# Mutating a helical minibinder against a CopG-domain protein

The target is a ribbon-helix-helix CopG domain-containing protein. Its binding site is mostly helical and mixes nonpolar side chains with charged ones.

Target sequence: MAKQNKPRGKRDKCVKMYVTAEELSVLLESSGRAGLSLSTFARRVCLAMQVKSREDQQARRELLKINADLGRLGGLLKQALASGVDRHLIHTHLREIDRTRDLLKTRVKGMA

The starting minibinder has 65 residues and two helices: MEDVLEILAKLAELIRKLRRSIRKAGIENFDPIDDPLDELGDDLEKAQRAARRRRRRRRREEEEE

All structures and outcomes here are computed, and none has been confirmed by experiment. Each round mutates the parent, meaning the best design so far. Residues belong to the binder unless identified as the target's.

## Round 1: proline in place of Ile27

Ile27, in the loop between the helices, rests against target Arg87. What does proline do here?

Predicted affinity rises, and this design becomes the parent. Pro27 makes no lasting contact, but among other shifts, Ile7 reaches target Arg107 and Lys17 trades target His93 for a salt bridge with target Glu96. A stiffer loop may reposition the first helix.

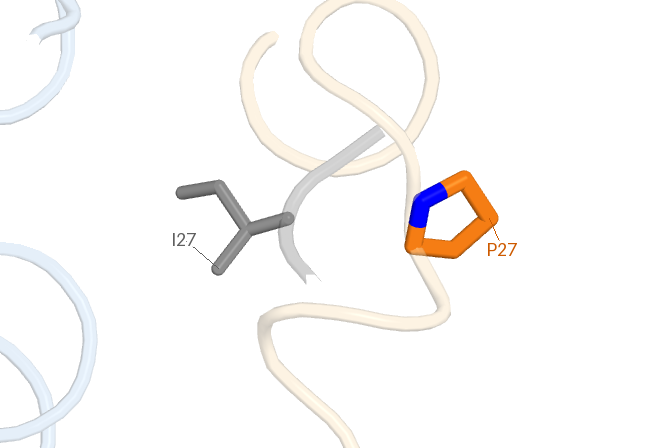
Proline (orange) in place of Ile27 (gray), with the old binder overlaid on the new pose and no target residue (blue in other close-ups) near enough to draw. In every panel, a dashed line is a polar contact in that particular model; the text follows the consensus of the predictions, so the two can differ.

## Round 2: glutamate in place of Leu14, aspartate in place of Glu39

Leu14, in the first helix, touches target His93, Glu96 and Ile97. Glu39, in the second, pairs with target Lys65 and Arg72 near target Asp69. How do two acidic replacements fare?

The prediction is about level, so the parent stays. Glu14 touches target Glu96 and hydrogen-bonds to target Thr100, while Asp39 loses both salt bridges. The contacts do not explain why these losses cost so little.

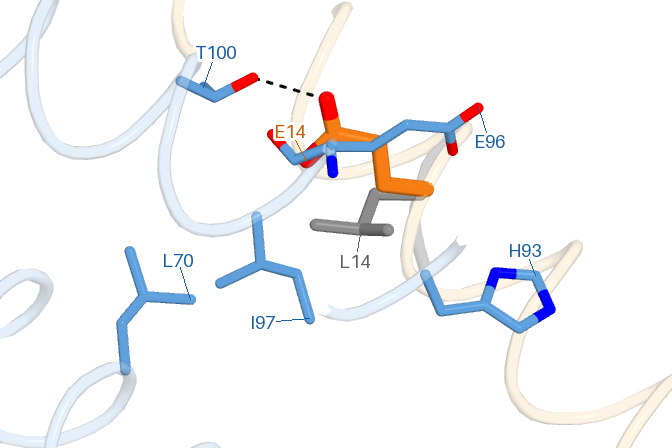
Glutamate in place of Leu14, with target His93, Glu96, Ile97 and Thr100.

## Round 3: glycine in place of Leu18, leucine in place of Arg57

Leu18, in the first helix, nestles against target Leu73, Leu77 and His93. Arg57, late in the second, pairs with target Glu55. What follows from glycine and leucine?

The calculation strongly disfavors the pair, which is dropped. No reliable binding arrangement emerges. Lost nonpolar packing, a helix loosened by glycine or the missing salt bridge could each be responsible.

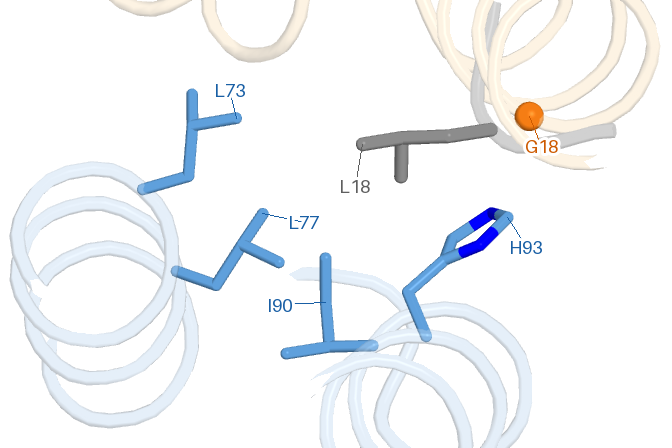
Glycine in place of Leu18, with target Leu73, Leu77, Ile90 and His93.

## Round 4: threonine in place of Ile7, glycine in place of Glu28

Ile7, in the first helix, lies against target Leu103, Leu104 and Arg107, while loop residue Glu28 has no stable partner. Do threonine and glycine help or hurt?

The pair is favored by the calculation and carried forward. Thr7 keeps both leucine contacts and hydrogen-bonds to target Arg107, and Gly28 stays off the interface. The gain could come from the hydroxyl or from glycine easing the turn.

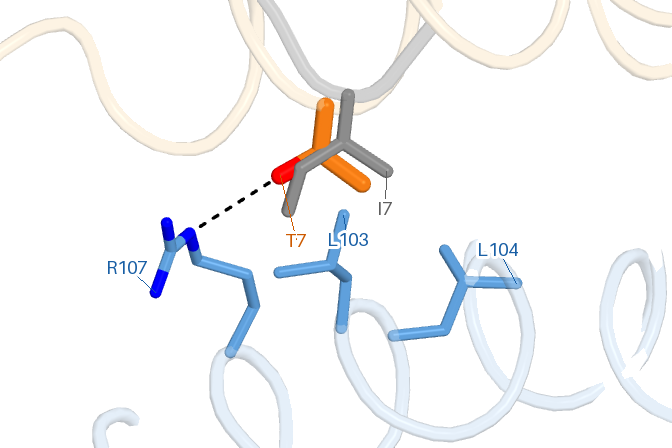
Threonine in place of Ile7, with target Leu103, Leu104 and Arg107.

## Round 5: glutamate in place of Ala25

Ala25, at the end of the first helix, grazes target Asp86. How does glutamate compare?

It comes out behind in the prediction and is set aside. Glu25 forms a salt bridge with target Arg87, but Ser21 loses its packing against target His93. The new charge pair may not repay that disturbance.

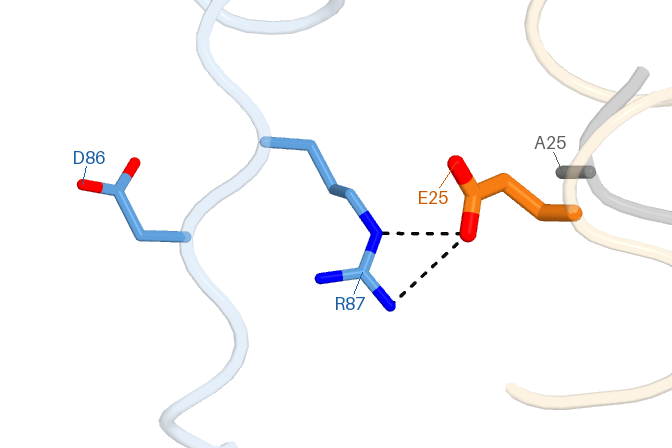
Glutamate in place of Ala25, with target Asp86 and Arg87.

## Round 6: glutamine in place of Glu39, threonine in place of Ala50

Glu39 pairs with target Lys65 and Arg72 but sits near the like charge of target Asp69. Farther along the second helix, Ala50 brushes target Glu62. What do two neutral polar residues bring?

Predicted affinity rises, and both mutations join the parent. Gln39 only skims its neighbors, while Thr50 touches target Ala59 and hydrogen-bonds to target Glu62. Arg53 gains a salt bridge with target Glu55, though Arg54 loses one with target Glu62. Reduced repulsion, threonine's fit or both may account for the gain.

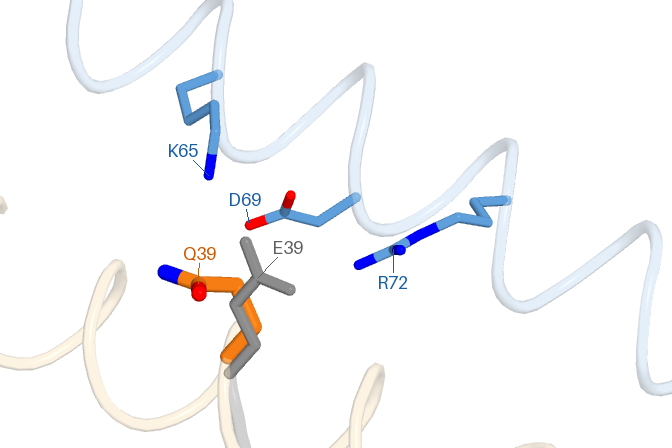
Glutamine in place of Glu39, with target Lys65, Asp69 and Arg72.

## Round 7: arginine in place of Thr50

Thr50 meets target Ala59 and hydrogen-bonds to target Glu62. What happens with a positively charged arginine?

The calculation disfavors it, so threonine stays. Arg50 forms a salt bridge with target Glu62 but leaves target Ala59, and Arg53 loses its bridge to target Glu55. The long side chain probably unsettles neighboring contacts.

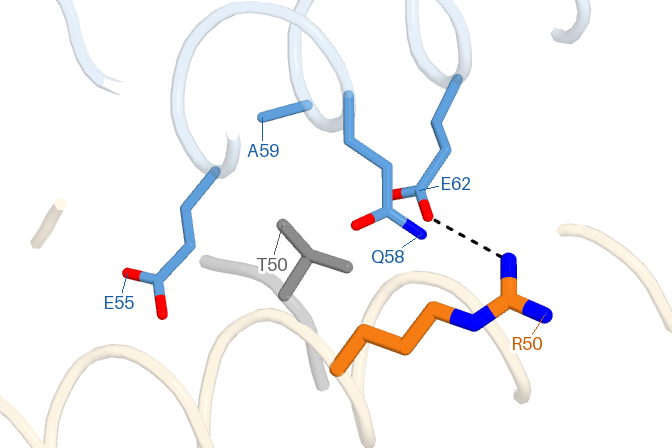
Arginine in place of Thr50, with target Glu55, Gln58, Ala59 and Glu62.

## Round 8: methionine in place of Glu2, alanine in place of Lys17

Glu2, near the chain's start, has no lasting contact, while Lys17 pairs with target Glu96. Do methionine and alanine shift the result?

Predicted affinity hardly moves, and neither is kept. The Met2 backbone hydrogen-bonds to target Arg107 as Thr7 loses its own bond there, and Ala17 just grazes target His93. The lost salt bridge may be worth little, or the effects may cancel.

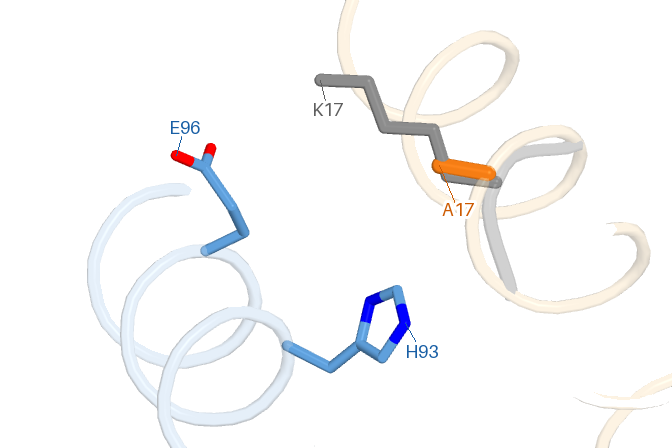
Alanine in place of Lys17, with target His93 and Glu96.

## Round 9: isoleucine in place of Leu18

Leu18 now sits against target Leu73 and His93. Does moving the side chain's branch point matter?

The prediction is essentially unchanged, and the parent stands. Ile18 retains only target His93, and Phe30 loses target Leu77. Similar nonpolar bulk seems sufficient.

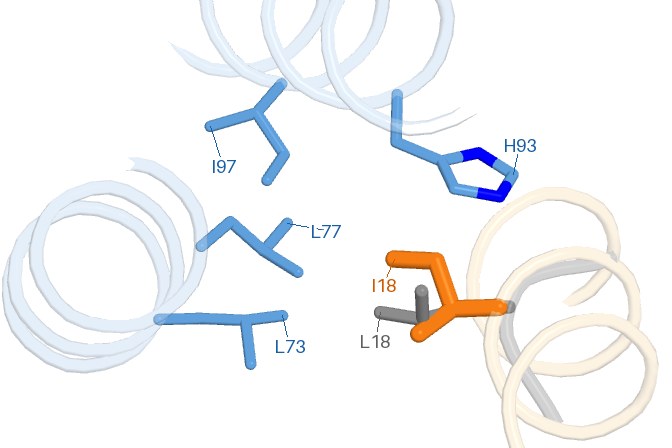
Isoleucine in place of Leu18, with target Leu73, Leu77, His93 and Ile97.

## Round 10: arginine in place of Glu2, serine in place of Glu65

These glutamates lie at opposite ends of the binder, neither steadily touching the target. What comes of replacing both?

The design roughly ties in the calculation and is not adopted. Neither new residue engages the target, which probably explains the tie, although Val4 loses target Leu63.

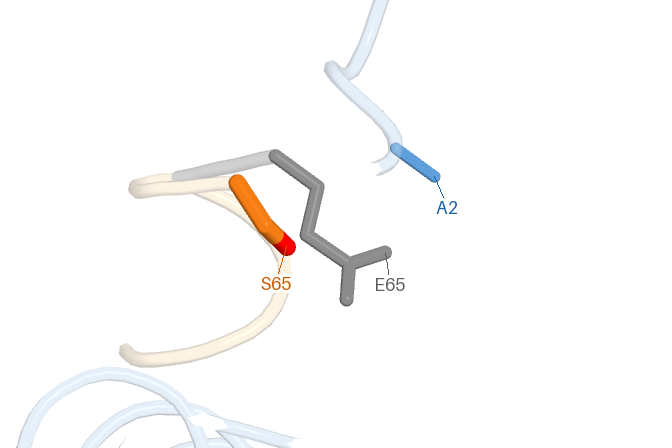
Serine in place of Glu65, with target Ala2.

## Round 11: serine in place of Leu18, tyrosine in place of Arg54

Leu18 contacts target Leu73 and His93. Arg54, in the second helix, lies along target Glu55 and Ala59 and pairs with target Asp56. How are serine and tyrosine received?

They come out far behind in the prediction and are discarded. The binder cannot be placed with confidence. As in round 3, Leu18 and an arginine are removed together, so lost packing and lost charge pairing are both plausible causes.

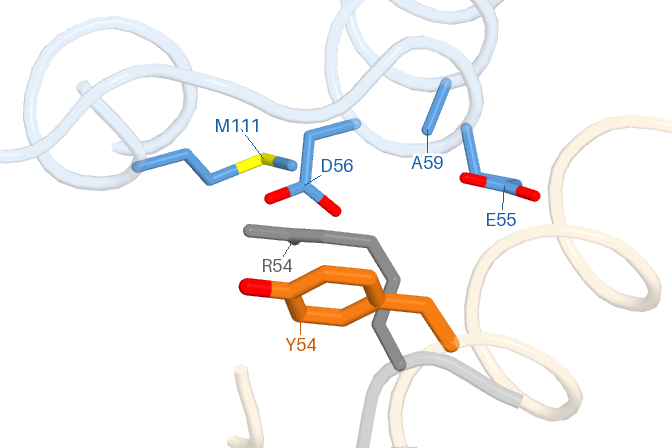
Tyrosine in place of Arg54, with target Glu55, Asp56, Ala59 and Met111.

## Round 12: isoleucine in place of both Val4 and Leu18

Val4, early in the first helix, touches target Leu63 and Arg107, and Leu18 touches target Leu73 and His93. What do two isoleucines change?

Predicted affinity stays about the same, and the parent is retained. Ile4 additionally reaches target Met111, while Ile18 again keeps only target His93. Since Ile18 alone is neutral, extra bulk at position 4 appears to add little.

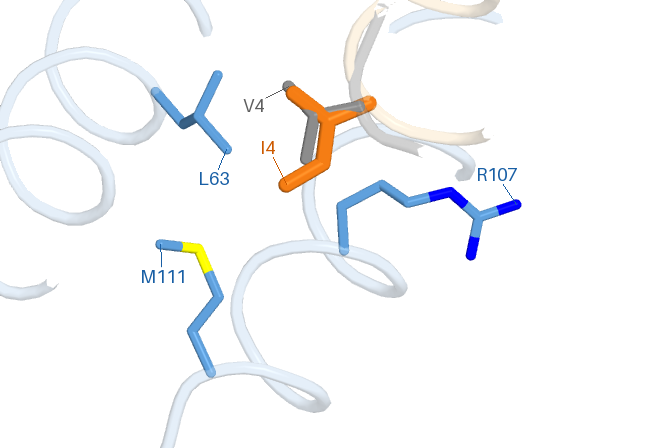
Isoleucine in place of Val4, with target Leu63, Arg107 and Met111.

## Round 13: methionine in place of Glu2, arginine in place of Thr50

Glu2 has no regular partner, while Thr50 engages target Ala59 and Glu62. How do methionine and arginine perform together?

Predicted affinity falls, and both are dropped. Met2 finds no stable contact, and Arg50 pairs with target Glu62 while Arg53 again loses its bridge. Round 7 suggests that the arginine is responsible.

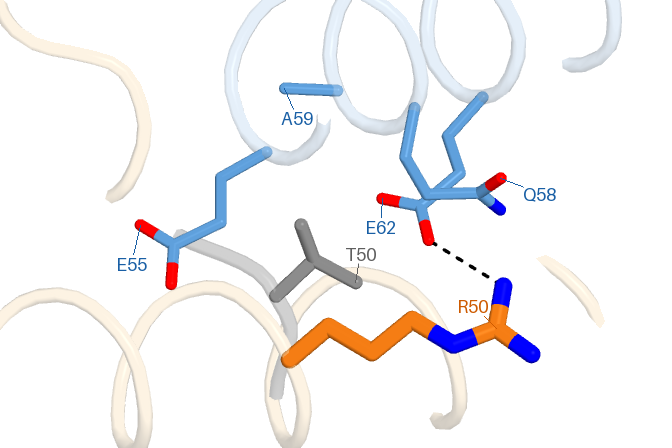
Arginine in place of Thr50, beside target Glu55, Gln58, Ala59 and Glu62.

## Round 14: serine in place of Asp3, lysine in place of Thr50

Asp3, just before the first helix, brushes target Arg107, and Thr50 contacts target Ala59 and Glu62. What about serine and lysine?

This pair is disfavored by the calculation, leaving the parent unchanged. Ser3 hydrogen-bonds to target Arg107 and Lys50 pairs with target Glu62, but Arg53 and Arg54 lose their salt bridges. Lysine may disturb this region as arginine does, though it is not tested alone.

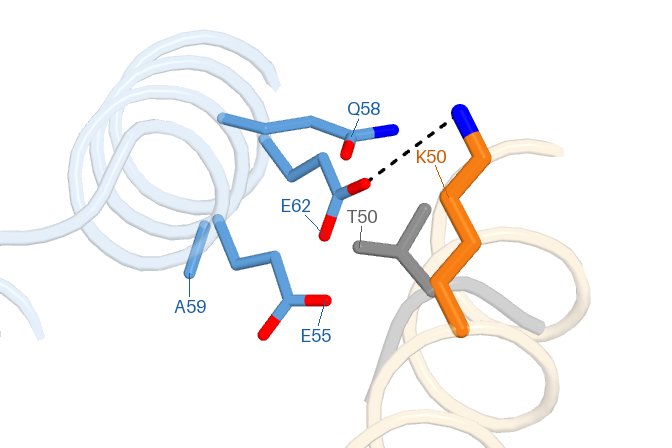
Lysine in place of Thr50, with target Glu55, Gln58, Ala59 and Glu62.

## Round 15: proline in place of Ala47, glutamine in place of Arg53

Within the second helix, Ala47 lightly touches target Glu62, Leu63 and Ile66, and Arg53 pairs with target Glu55. Where do proline and glutamine leave the design?

Predicted affinity falls sharply, and neither is kept. The modelled complex is too uncertain to interpret. Proline lacks the backbone hydrogen that a helix needs and may kink it, while glutamine cannot replace arginine's charge.

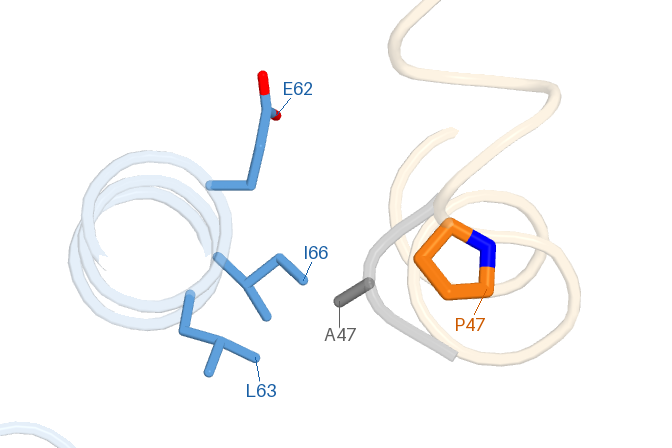
Proline in place of Ala47, with target Glu62, Leu63 and Ile66.

## Round 16: leucine in place of Pro36

Pro36, early in the second helix, rests on target Arg72 and Leu76. How does the larger leucine do?

It comes out behind in the prediction, so proline remains. Leu36 touches target Asp69, Arg72 and Leu73, but Phe30 loses target Leu77 and Ile90, and Ile33 loses target Leu73. The added bulk may lift these neighbors away.

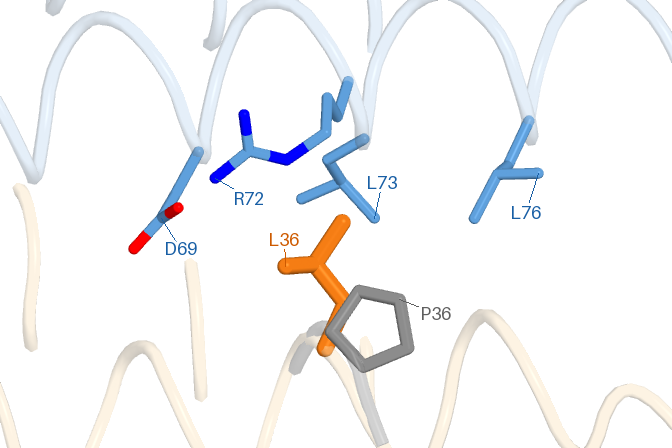
Leucine in place of Pro36, with target Asp69, Arg72, Leu73 and Leu76.

## Round 17: methionine in place of Leu40, proline in place of Arg57

Leu40, in the second helix, lies against target Asp69 and Leu70. Arg57 hydrogen-bonds to target Ser53 and pairs with target Glu55 and Asp56. What is the effect of methionine and proline?

The calculation heavily disfavors them, and the parent stays. Met40 keeps leucine's partners, whereas Pro57 keeps none of arginine's. That points to position 57, through lost bonds or helix distortion, though neither mutation is isolated.

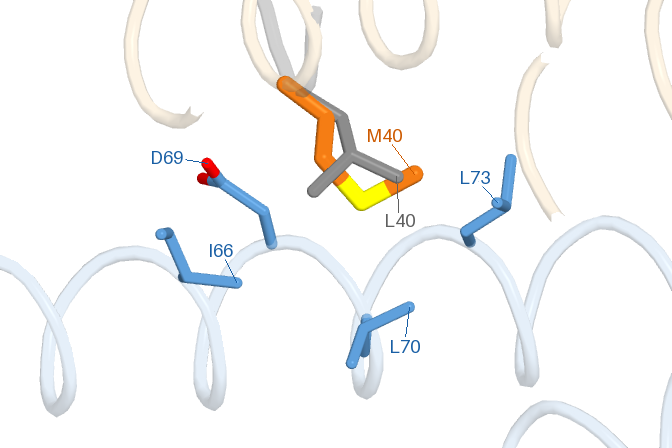
Methionine in place of Leu40, with target Ile66, Asp69, Leu70 and Leu73.

## Round 18: lysine in place of Glu2

Glu2 makes no persistent contact with the target. Does reversing its charge make a difference?

Predicted affinity holds about steady, and the mutation is not kept. Lys2 also finds no partner, suggesting that charge matters little here.

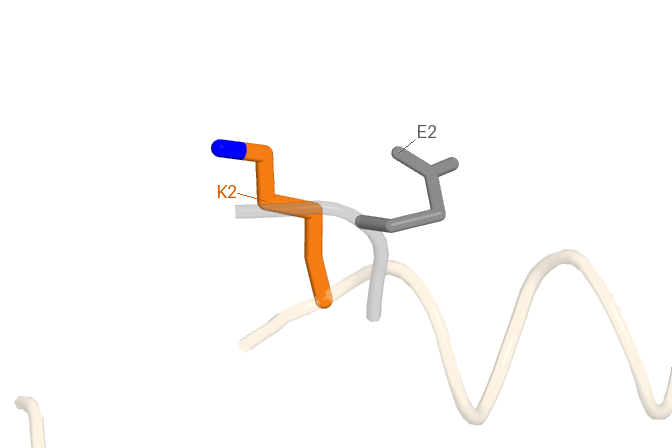
Lysine in place of Glu2, with the old binder overlaid on the new pose and no target residue near enough to draw.

## Round 19: isoleucine in place of Phe30, histidine in place of Ile33

At the start of the second helix, Phe30 covers target Leu77, Ala80 and Ile90, and Ile33 meets target Leu73 and Leu76. How do isoleucine and histidine compare?

They come out behind in the prediction and are dropped. Neither holds a stable contact, and Leu18 loses target Leu73. Isoleucine may lack the ring's reach, and histidine may be too polar for this patch.

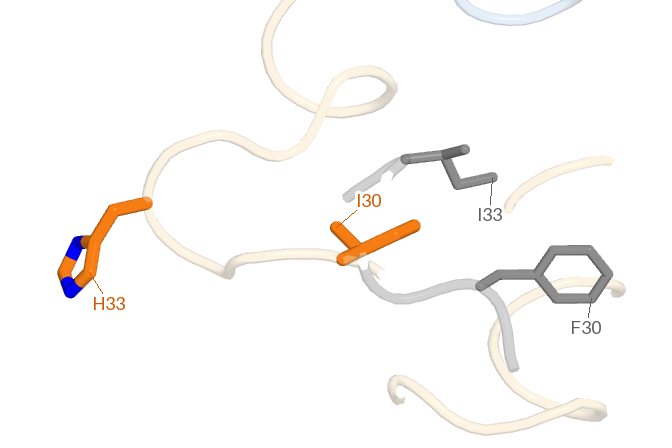
Isoleucine in place of Phe30 and histidine in place of Ile33, with the old binder overlaid on the new pose and no target residue near enough to draw.

## The resulting design

The overall best is the parent from round 6, carrying Thr7, Pro27, Gly28, Gln39 and Thr50. It comes out far ahead of the start in the prediction, with a confidently modelled interface.

Final sequence: MEDVLETLAKLAELIRKLRRSIRKAGPGNFDPIDDPLDQLGDDLEKAQRTARRRRRRRRREEEEE

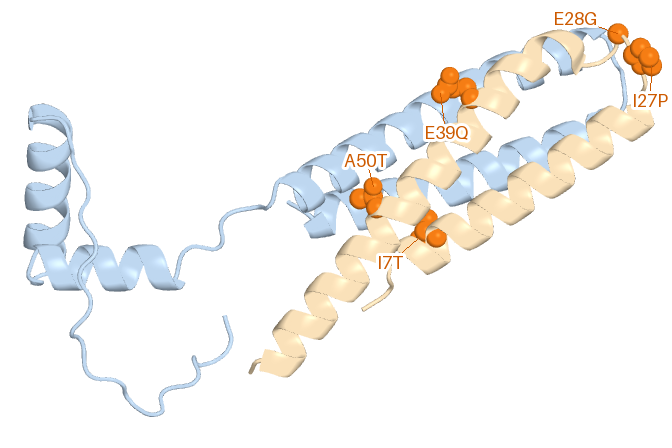
The whole final complex, with the target pale blue, the binder pale orange and side chains that differ from the start as orange spheres.

## What this target wants from a binder

The predictions favor nonpolar packing from both helices. Val4, Leu11, Leu14 and Leu18 supply it from the first, with isoleucine tolerated at 4 and 18 and glutamate at 14 in the one pair tried. Phe30, Ile33, Pro36 and Leu40 supply it from the second, covering target Leu70, Leu73, Leu76 and Leu77.

The favored designs place compact threonines at 7 and 50, which both pack and hydrogen-bond, reaching target Arg107 and Glu62 respectively. They also have a proline-glycine loop at 27 and 28 and neutral glutamine near target Asp69, although only Pro27 is introduced alone. Arg53, Arg54 and Arg57 provide positive charge opposite target Glu55 and Asp56.

The predictions argue against long basic residues at 50, glutamate at 25, leucine at 36, and the isoleucine-histidine pair at 30 and 33. The largest losses come from double mutations that remove one of those arginines while also shrinking Leu18 or putting proline into the middle or late second helix. A new salt bridge is not favored when it comes at the expense of neighboring contacts.